Binder design against a Meloidogyne calponin-homology domain-containing protein

The target was a calponin-homology (CH) domain-containing protein from Meloidogyne.

Target sequence, possibly a single domain: MSAPRSVASGVGAAVMNKQASKYNEVEGELLLNWIKKVTGENIAINGTRENFVKQLKDGTLLCKFANKIVPNSITKAQAKPNSTFQYMNNLELFLTFISSQGVPREEQFRAVDLVESRDLYSVCMTLNSLGRILERQGKTHPEQVKSSEILNLGTGDQVRLRV

Starting minibinder: MGEELIEEMYEFFKERRKKRFGLSDEDLEAIKEVLDSFDPSEISEEELDRIFMDLMRRLYRAERR

Predicted complex (target, then binder):
């Protein structure tokens, strides 16, 4: 893990300490595109915060995503949730799947972070952590943000610079 | 309707108590007391949702320590 970075001087201390405050729309788009490709669902993939929440908030897409990765991993999700409780329930089912795949708890978002739009960066962190695990298994993974888009001016701070 | 939702909310916490939320038996009993304090014939589903979310926010604050 890269927690201890002297690089923090140029990058990144703020980024490492303030993950929650930095959602990256390019990364959001790449993650939604990954989910679209895996699930076959016809969703808008632009990475605006509004769309990222819209597509993921009710948990149905994420549960379908889990089921494509491991068939029948989530059988109790509400297909047409109509309450915040049902959104939360679907998301907690997804997080149980995330845990089963070996994503460490500290890399997992909390369902309220998505439902209440409190910390979308944590959602991205969870999905990227899953992606790394699946990549090692020779399965699916998201496309990565180009290093040139990360390096320029942001110098490893993971903020998409301008693109 | 409201009674059924209250039971589902309680089961949500009960099923995940140790593995997901680290709830003691006392914590789960306190959650049950909160959920049981509402008259299901008088409370709306929207109000129950707000109460559920308040419980969840409290759990996340306690976990975050």
């Amino acid at each position: 893990m890269s927690a201890p970075r002297s690089v923090a001087s140029g990058v990144g201390a703020a980024v490492m300490n303030k993950q929650a405050s930095k959602y990256n729309e390019v990364e959001g788009e790449l993650l939604l595109n990954w989910i679209k490709k895996v699930t076959g669902e016809n969703i808008a993939i632009n990475g605006t915060r509004e769309n990222f929440v819209k597509q993921l908030k009710d948990g149905t897409l994420l549960c379908k995503f889990a089921n494509k990765i491991v068939p029948n991993s989530i059988t109790k999700a509400q297909a047409k949730p109509n309450s915040t409780f049902q959104y939360m329930n679907n998301l907690e089912l997804f997080l149980t799947f995330i845990s089963s795949q070996g994503v460490p708890r500290e890399e997992q978002f909390r369902a309220v972070d998505l439902v209440e739009s409190r910390d979308l960066y944590s959602v991205c962190m969870t999905l990227n952590s899953l992606g790394r695990i699946l990549e090692r298994q020779g399965k699916t993974h998201p496309e990565q943000v180009k290093s040139s888009e990360i390096l320029n001016l942001g110098t490893g701070d993971q903020v998409r610079l301008r693109v | 309707m409201g009674e059924e939702l209250i039971e589902e909310m309680y089961e949500f916490f009960k099923e995940r108590r140790k593995k997901r939320f680290g709830l003691s038996d006392e914590d789960l009993e306190a959650i049950k007391e909160v959920l049981d304090s509402f008259d299901p014939s008088e409370i709306s589903e929207e109000e129950l949702d707000r109460i559920f979310m308040d419980l969840m926010r409290r759990l996340y604050r306690a976990e975050r320590r």

Every structure and effect on binding described here was predicted by computation rather than measured.

(1) With F12W and R57Q, the binder was predicted to bind far worse than the starting design, which remained the reference. Phe12, in binder helix 1, had rested against the target's Phe85, Asn89 and Glu92, while Arg57 in helix 3 formed a salt bridge with target Glu116. No reliable pose emerged, and either tryptophan's bulk or the lost charge could have been responsible.

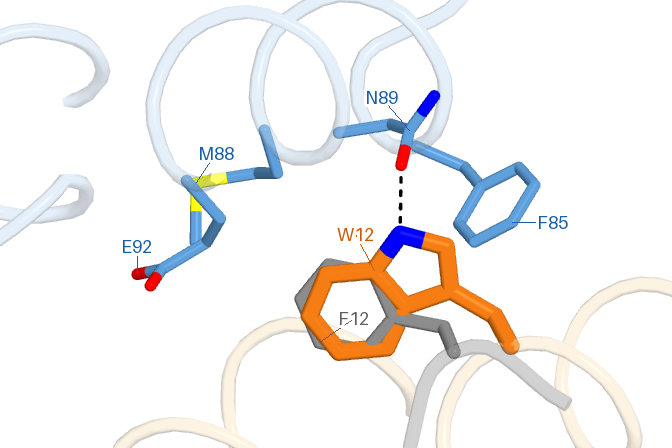
F12W beside target Phe85, Met88, Asn89 and Glu92, with the old side chain gray, the new one orange and target residues blue. Only one of the repeated predictions is pictured each time, with dashes for its possible hydrogen bonds; the discussion ignores those that don't recur across predictions.

(2) F52V, in helix 3, was predicted to bind far worse and was discarded. The binder's Phe52 had packed against target Phe85 and Met88, and with valine the complex could not be placed with confidence. A short, branched side chain probably could not cover this hydrophobic patch.

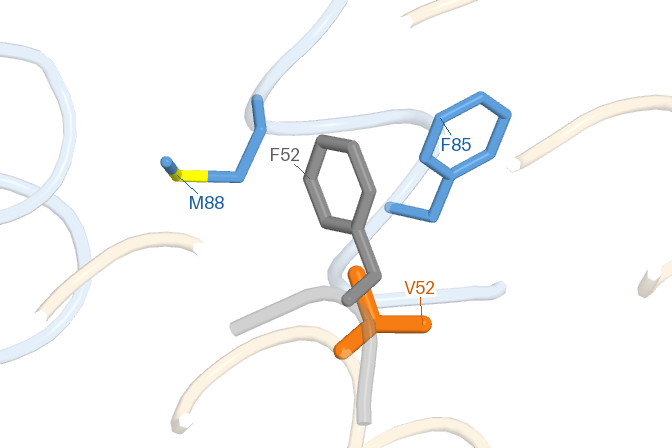
F52V with target Phe85 and Met88.

(3) The helix 1 change R16G was predicted to bind worse, so the reference stood. Arg16 had hydrogen-bonded to target Asn89 and lain against Glu92. Glycine only grazed target Thr96, although binder Arg17 came to pack on Glu92. Besides removing the side chain, glycine may have loosened the helix.

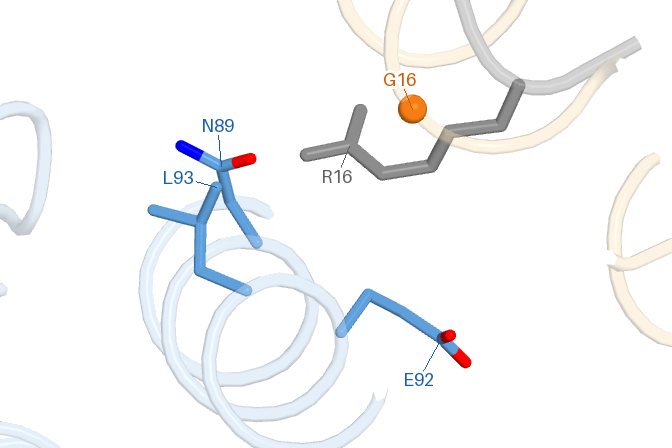
R16G near target Asn89, Glu92 and Leu93.

(4) Far worse binding was predicted for M9I with M53Q, and neither was kept. Met9 in binder helix 1 had touched target Phe85, and Met53 in helix 3 had lain across target Thr84, Met88 and Glu116. The variant had no dependable pose. Branching at position 9 or polarity at position 53 may have spoiled this largely nonpolar packing.

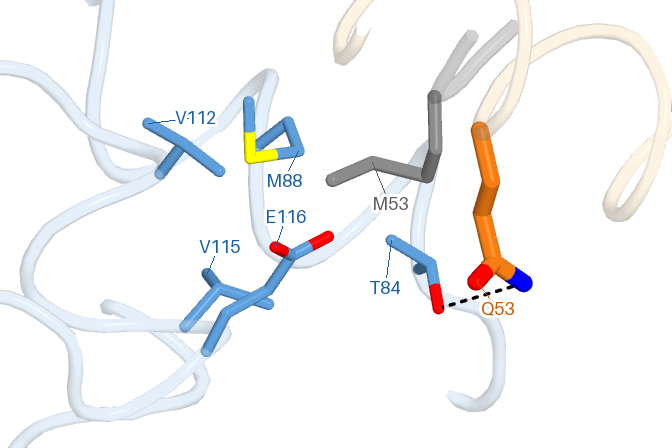
M53Q among target Thr84, Met88, Val112, Val115 and Glu116.

(5) F52H and M53F together were predicted to bind far worse and were dropped. These helix 3 neighbours had shared target Met88, with Phe52 also covering Phe85 and Met53 reaching Thr84 and Glu116. Histidine is more polar than phenylalanine, and phenylalanine more rigid than methionine; either difference might explain why no convincing arrangement was found.

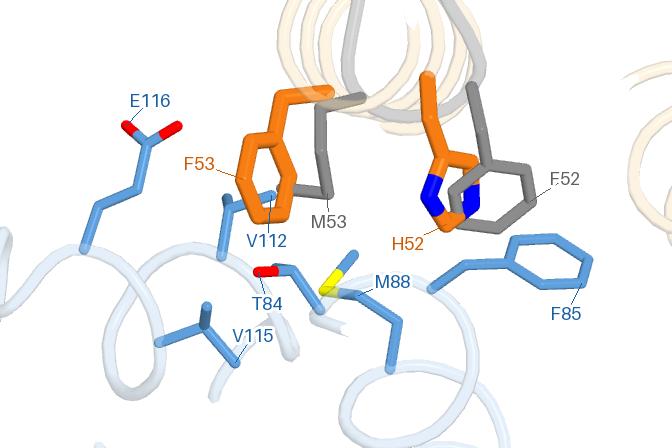
M53F and F52H with target Thr84, Phe85, Met88, Val112, Val115 and Glu116.

(6) R16L with R20E was predicted to bind better and became the reference. In a shifted pose, binder Leu16 lacked arginine's hydrogen bond to target Asn89 and only brushed Glu92. In the loop after helix 1, Arg20 had paired with target Glu92 but sat near the like-charged Arg105; Glu20 instead formed salt bridges with target Arg105 and Arg110. Binder Lys19 took over the pairing with Glu92, and Phe12 gained contact with target Met88. Better charge matching may have helped, but neither change was tested alone.

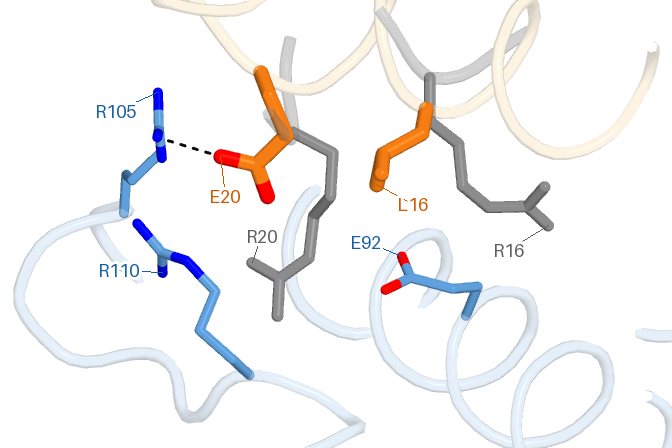
R20E and R16L with target Glu92, Arg105 and Arg110, the old binder overlaid on the new pose.

(7) Combining E20L with F52A gave a design predicted to bind far worse, which was set aside. Leucine could not supply the binder loop's salt bridges to target Arg105 and Arg110, and alanine removed the ring that had covered target Phe85 and Met88. No credible pose remained. Given round 2, shrinking position 52 was plausibly enough by itself.

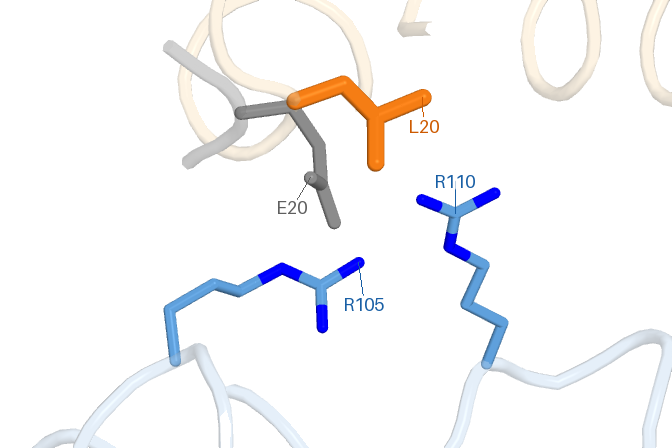
E20L facing target Arg105 and Arg110.

(8) E8R with S37G was predicted to bind about as well as the reference and was not adopted. Arg8 in binder helix 1 leaned on target Phe85 as glutamate had, suggesting that this contact depended little on charge. Position 37, in helix 2, had no persistent target contact with either residue.

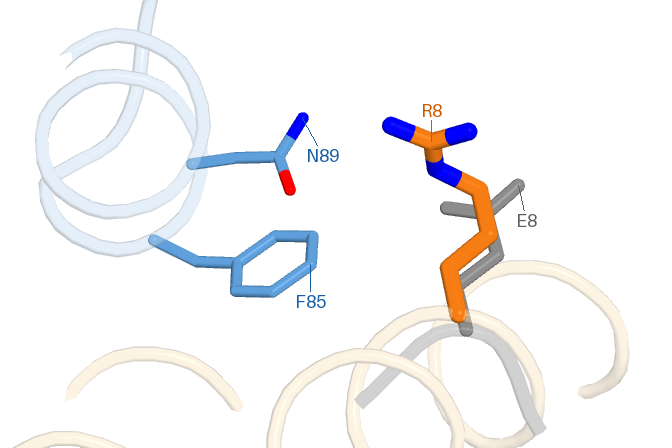
E8R beside target Phe85 and Asn89.

(9) The pair D36H and F52M was predicted to bind far worse, leaving the reference in place. Position 36 in helix 2 made no lasting target contact before or after. Binder Met52 still touched target Phe85 and Met88, although Arg57 stopped packing on target Glu116. These contacts hardly explain so large a loss; methionine may have been a poor substitute for a flat, rigid ring.

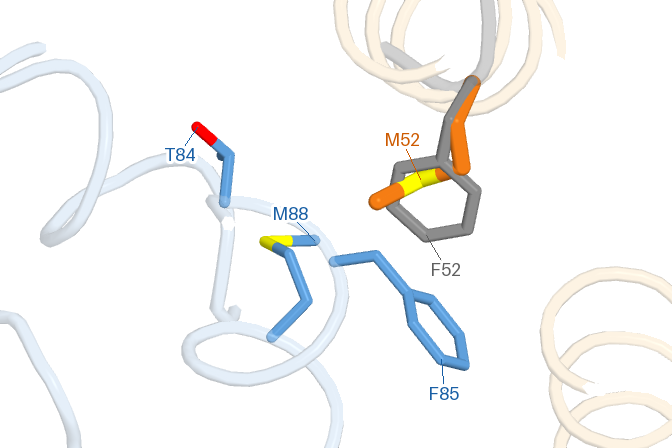
F52M with target Thr84, Phe85 and Met88, the old binder overlaid on the new pose.

(10) Y60D, in helix 3, was predicted to bind better and was carried forward. Tyr60 had packed on target Arg110 and Val112. As the pose shifted, Asp60 kept contact with Val112 and formed salt bridges with target Arg110 and Arg118, while binder Glu20 stopped packing on target Arg105. Pairing with the arginines apparently outweighed the lost ring and the nearby negative charge of target Asp113.

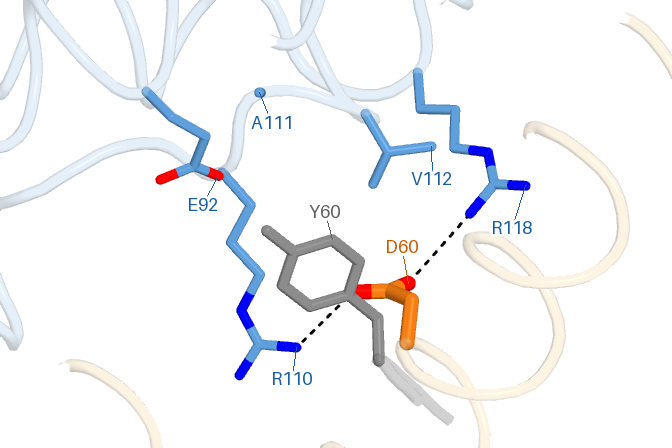
Y60D among target Glu92, Arg110, Ala111, Val112 and Arg118.

(11) Predicted binding was worse with R57D, which was not retained. Arg57 in helix 3 had packed and paired with target Glu116 despite lying near Arg118. Aspartate paired with Arg118 instead, and binder Glu63 lost its salt bridge to target Arg105. Glu116 thus seemed the more useful partner for this position.

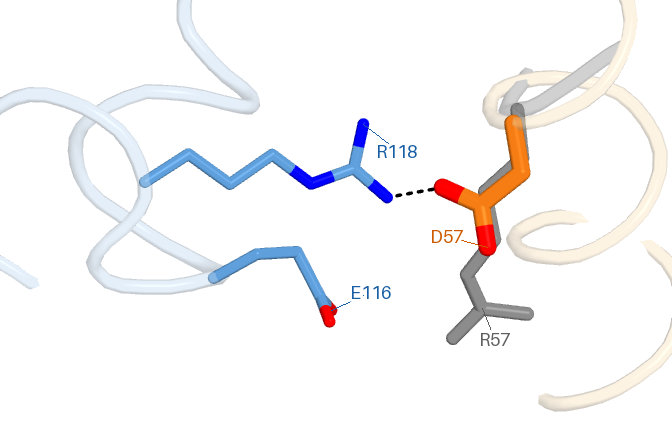
R57D with target Glu116 and Arg118.

(12) E20R together with M56Y was predicted to bind better, making it the new reference. In helix 3, Met56 had touched target Met88, whereas Tyr56 spanned Met88 and Val112. The restored loop residue Arg20 gave up glutamate's salt bridge to target Arg105 and packed against Arg105 and Arg110 despite their like charge. Binder Met53 and Arg57 no longer packed on target Glu116, nor Asp60 on Val112. Tyrosine's broader coverage is a plausible source of the gain, though it was not isolated.

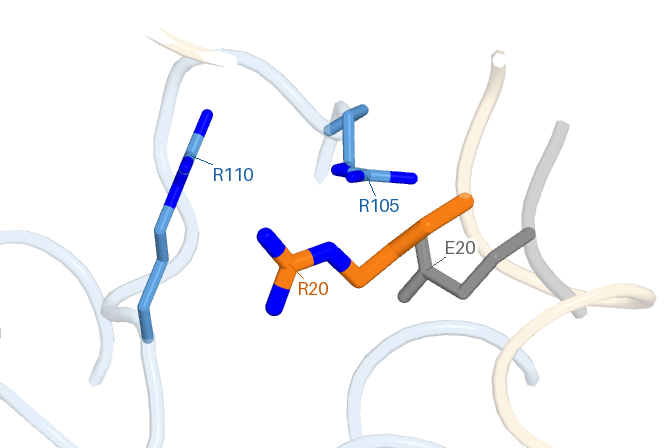
E20R facing target Arg105 and Arg110.

(13) K19N, at the end of helix 1, left predicted binding essentially unchanged and was not kept. Lys19 had formed a salt bridge with target Glu92 and hydrogen bonds to Thr96 and the Glu92 backbone. Asn19 retained only a backbone hydrogen bond to target Arg105, and binder Glu63 lost its pairing with target Arg105 and Arg110. These polar contacts may have contributed little, since water competes for such groups.

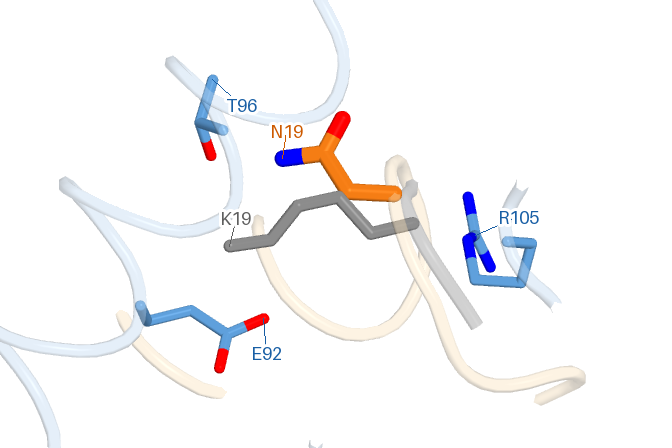
K19N near target Glu92, Thr96 and Arg105.

(14) M1G with R57K was predicted to bind much like the reference, which stayed. The binder's first residue had no stable target contact in either form. In helix 3, Lys57 preserved the salt bridge to target Glu116, suggesting that either positive side chain could serve.

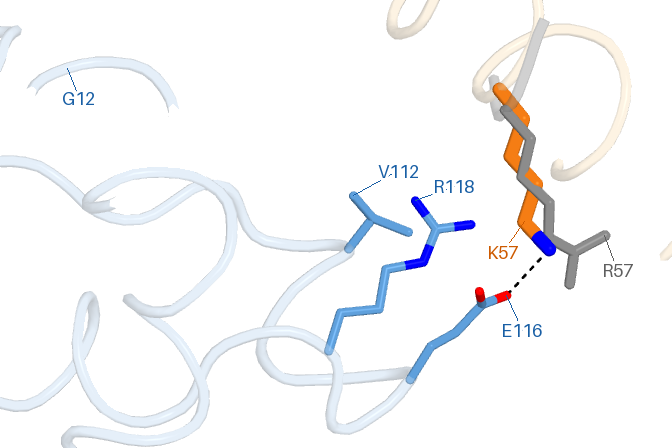
R57K with target Gly12, Val112, Glu116 and Arg118.

(15) No appreciable difference in binding was predicted for E3N with Y10L, and neither was carried forward. These helix 1 positions lacked sustained target contacts before and after, which probably explains the tolerance. Elsewhere, binder Glu63 gained packing on target Arg110, and Asp49 lost its packing on target Ser83.

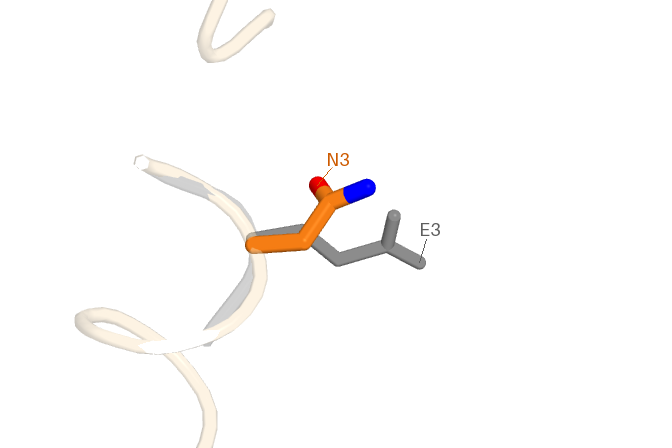
E3N, with no target residue close enough to be drawn.

(16) D60S with R64W was predicted to bind far worse, and the reference was retained. In helix 3, Ser60 scarcely reached target Arg110, where aspartate had paired with Arg110 and Arg118. Trp64 still packed on Arg110 but lacked arginine's salt bridge to target Asp113. Binder Arg20 and Glu63 also lost contacts with target Arg105. Disruption of this charged network was the likely cause, though the changes could not be separated.

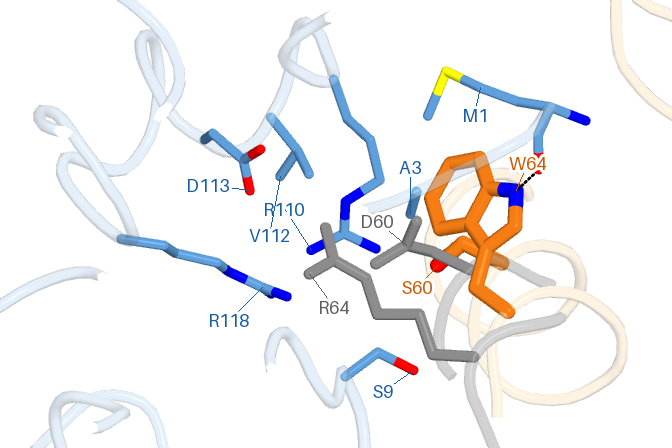
R64W and D60S with target Met1, Ala3, Ser9, Arg110, Val112, Asp113 and Arg118.

The best design came from round 12 and was predicted to bind far better than the start, with a confidently modelled interface. It carried R16L, M56Y and Y60D, position 20 having returned to arginine.

Final sequence: MGEELIEEMYEFFKELRKKRFGLSDEDLEAIKEVLDSFDPSEISEEELDRIFMDLYRRLDRAERR

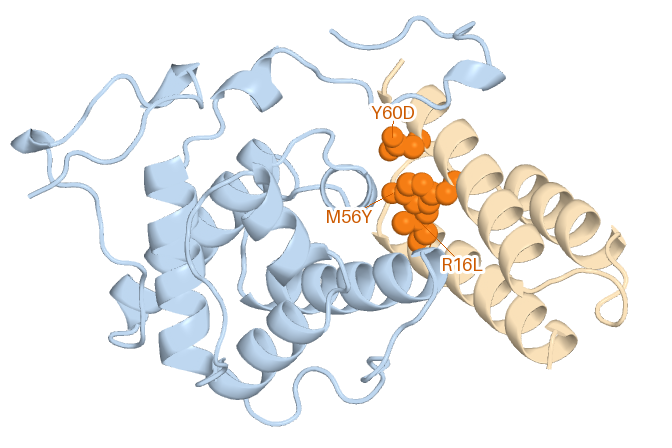
The final complex, with the target pale blue, the binder pale orange and side chains differing from the start shown as orange spheres.

The predictions favored hydrophobic coverage of target Phe85 and Met88, centred on binder Phe52 and flanked by Leu5, Met9, Phe12 and Met53. Tyr56 extended that coverage to target Val112, while binder Asp49 hydrogen-bonded to the backbone of target Thr84 and Phe85. Every design that replaced Phe52 was predicted to bind far worse, although only valine was tested alone. Changes at binder positions 9, 12 and 53 also fared badly, always in combination.

Beside this core, the predictions favored an aspartate at binder position 60 for target Arg110 and Arg118, and arginine or lysine at 57 for target Glu116. Binder Arg64, paired with target Asp113, also seemed worth keeping. Binder positions 8 and 19 were more tolerant, and position 20 showed no settled charge preference. The changes to avoid, on these predictions, were removing the Phe52 ring, placing glycine at 16, reversing the charge at 57, and stripping the charges from 60 and 64 together.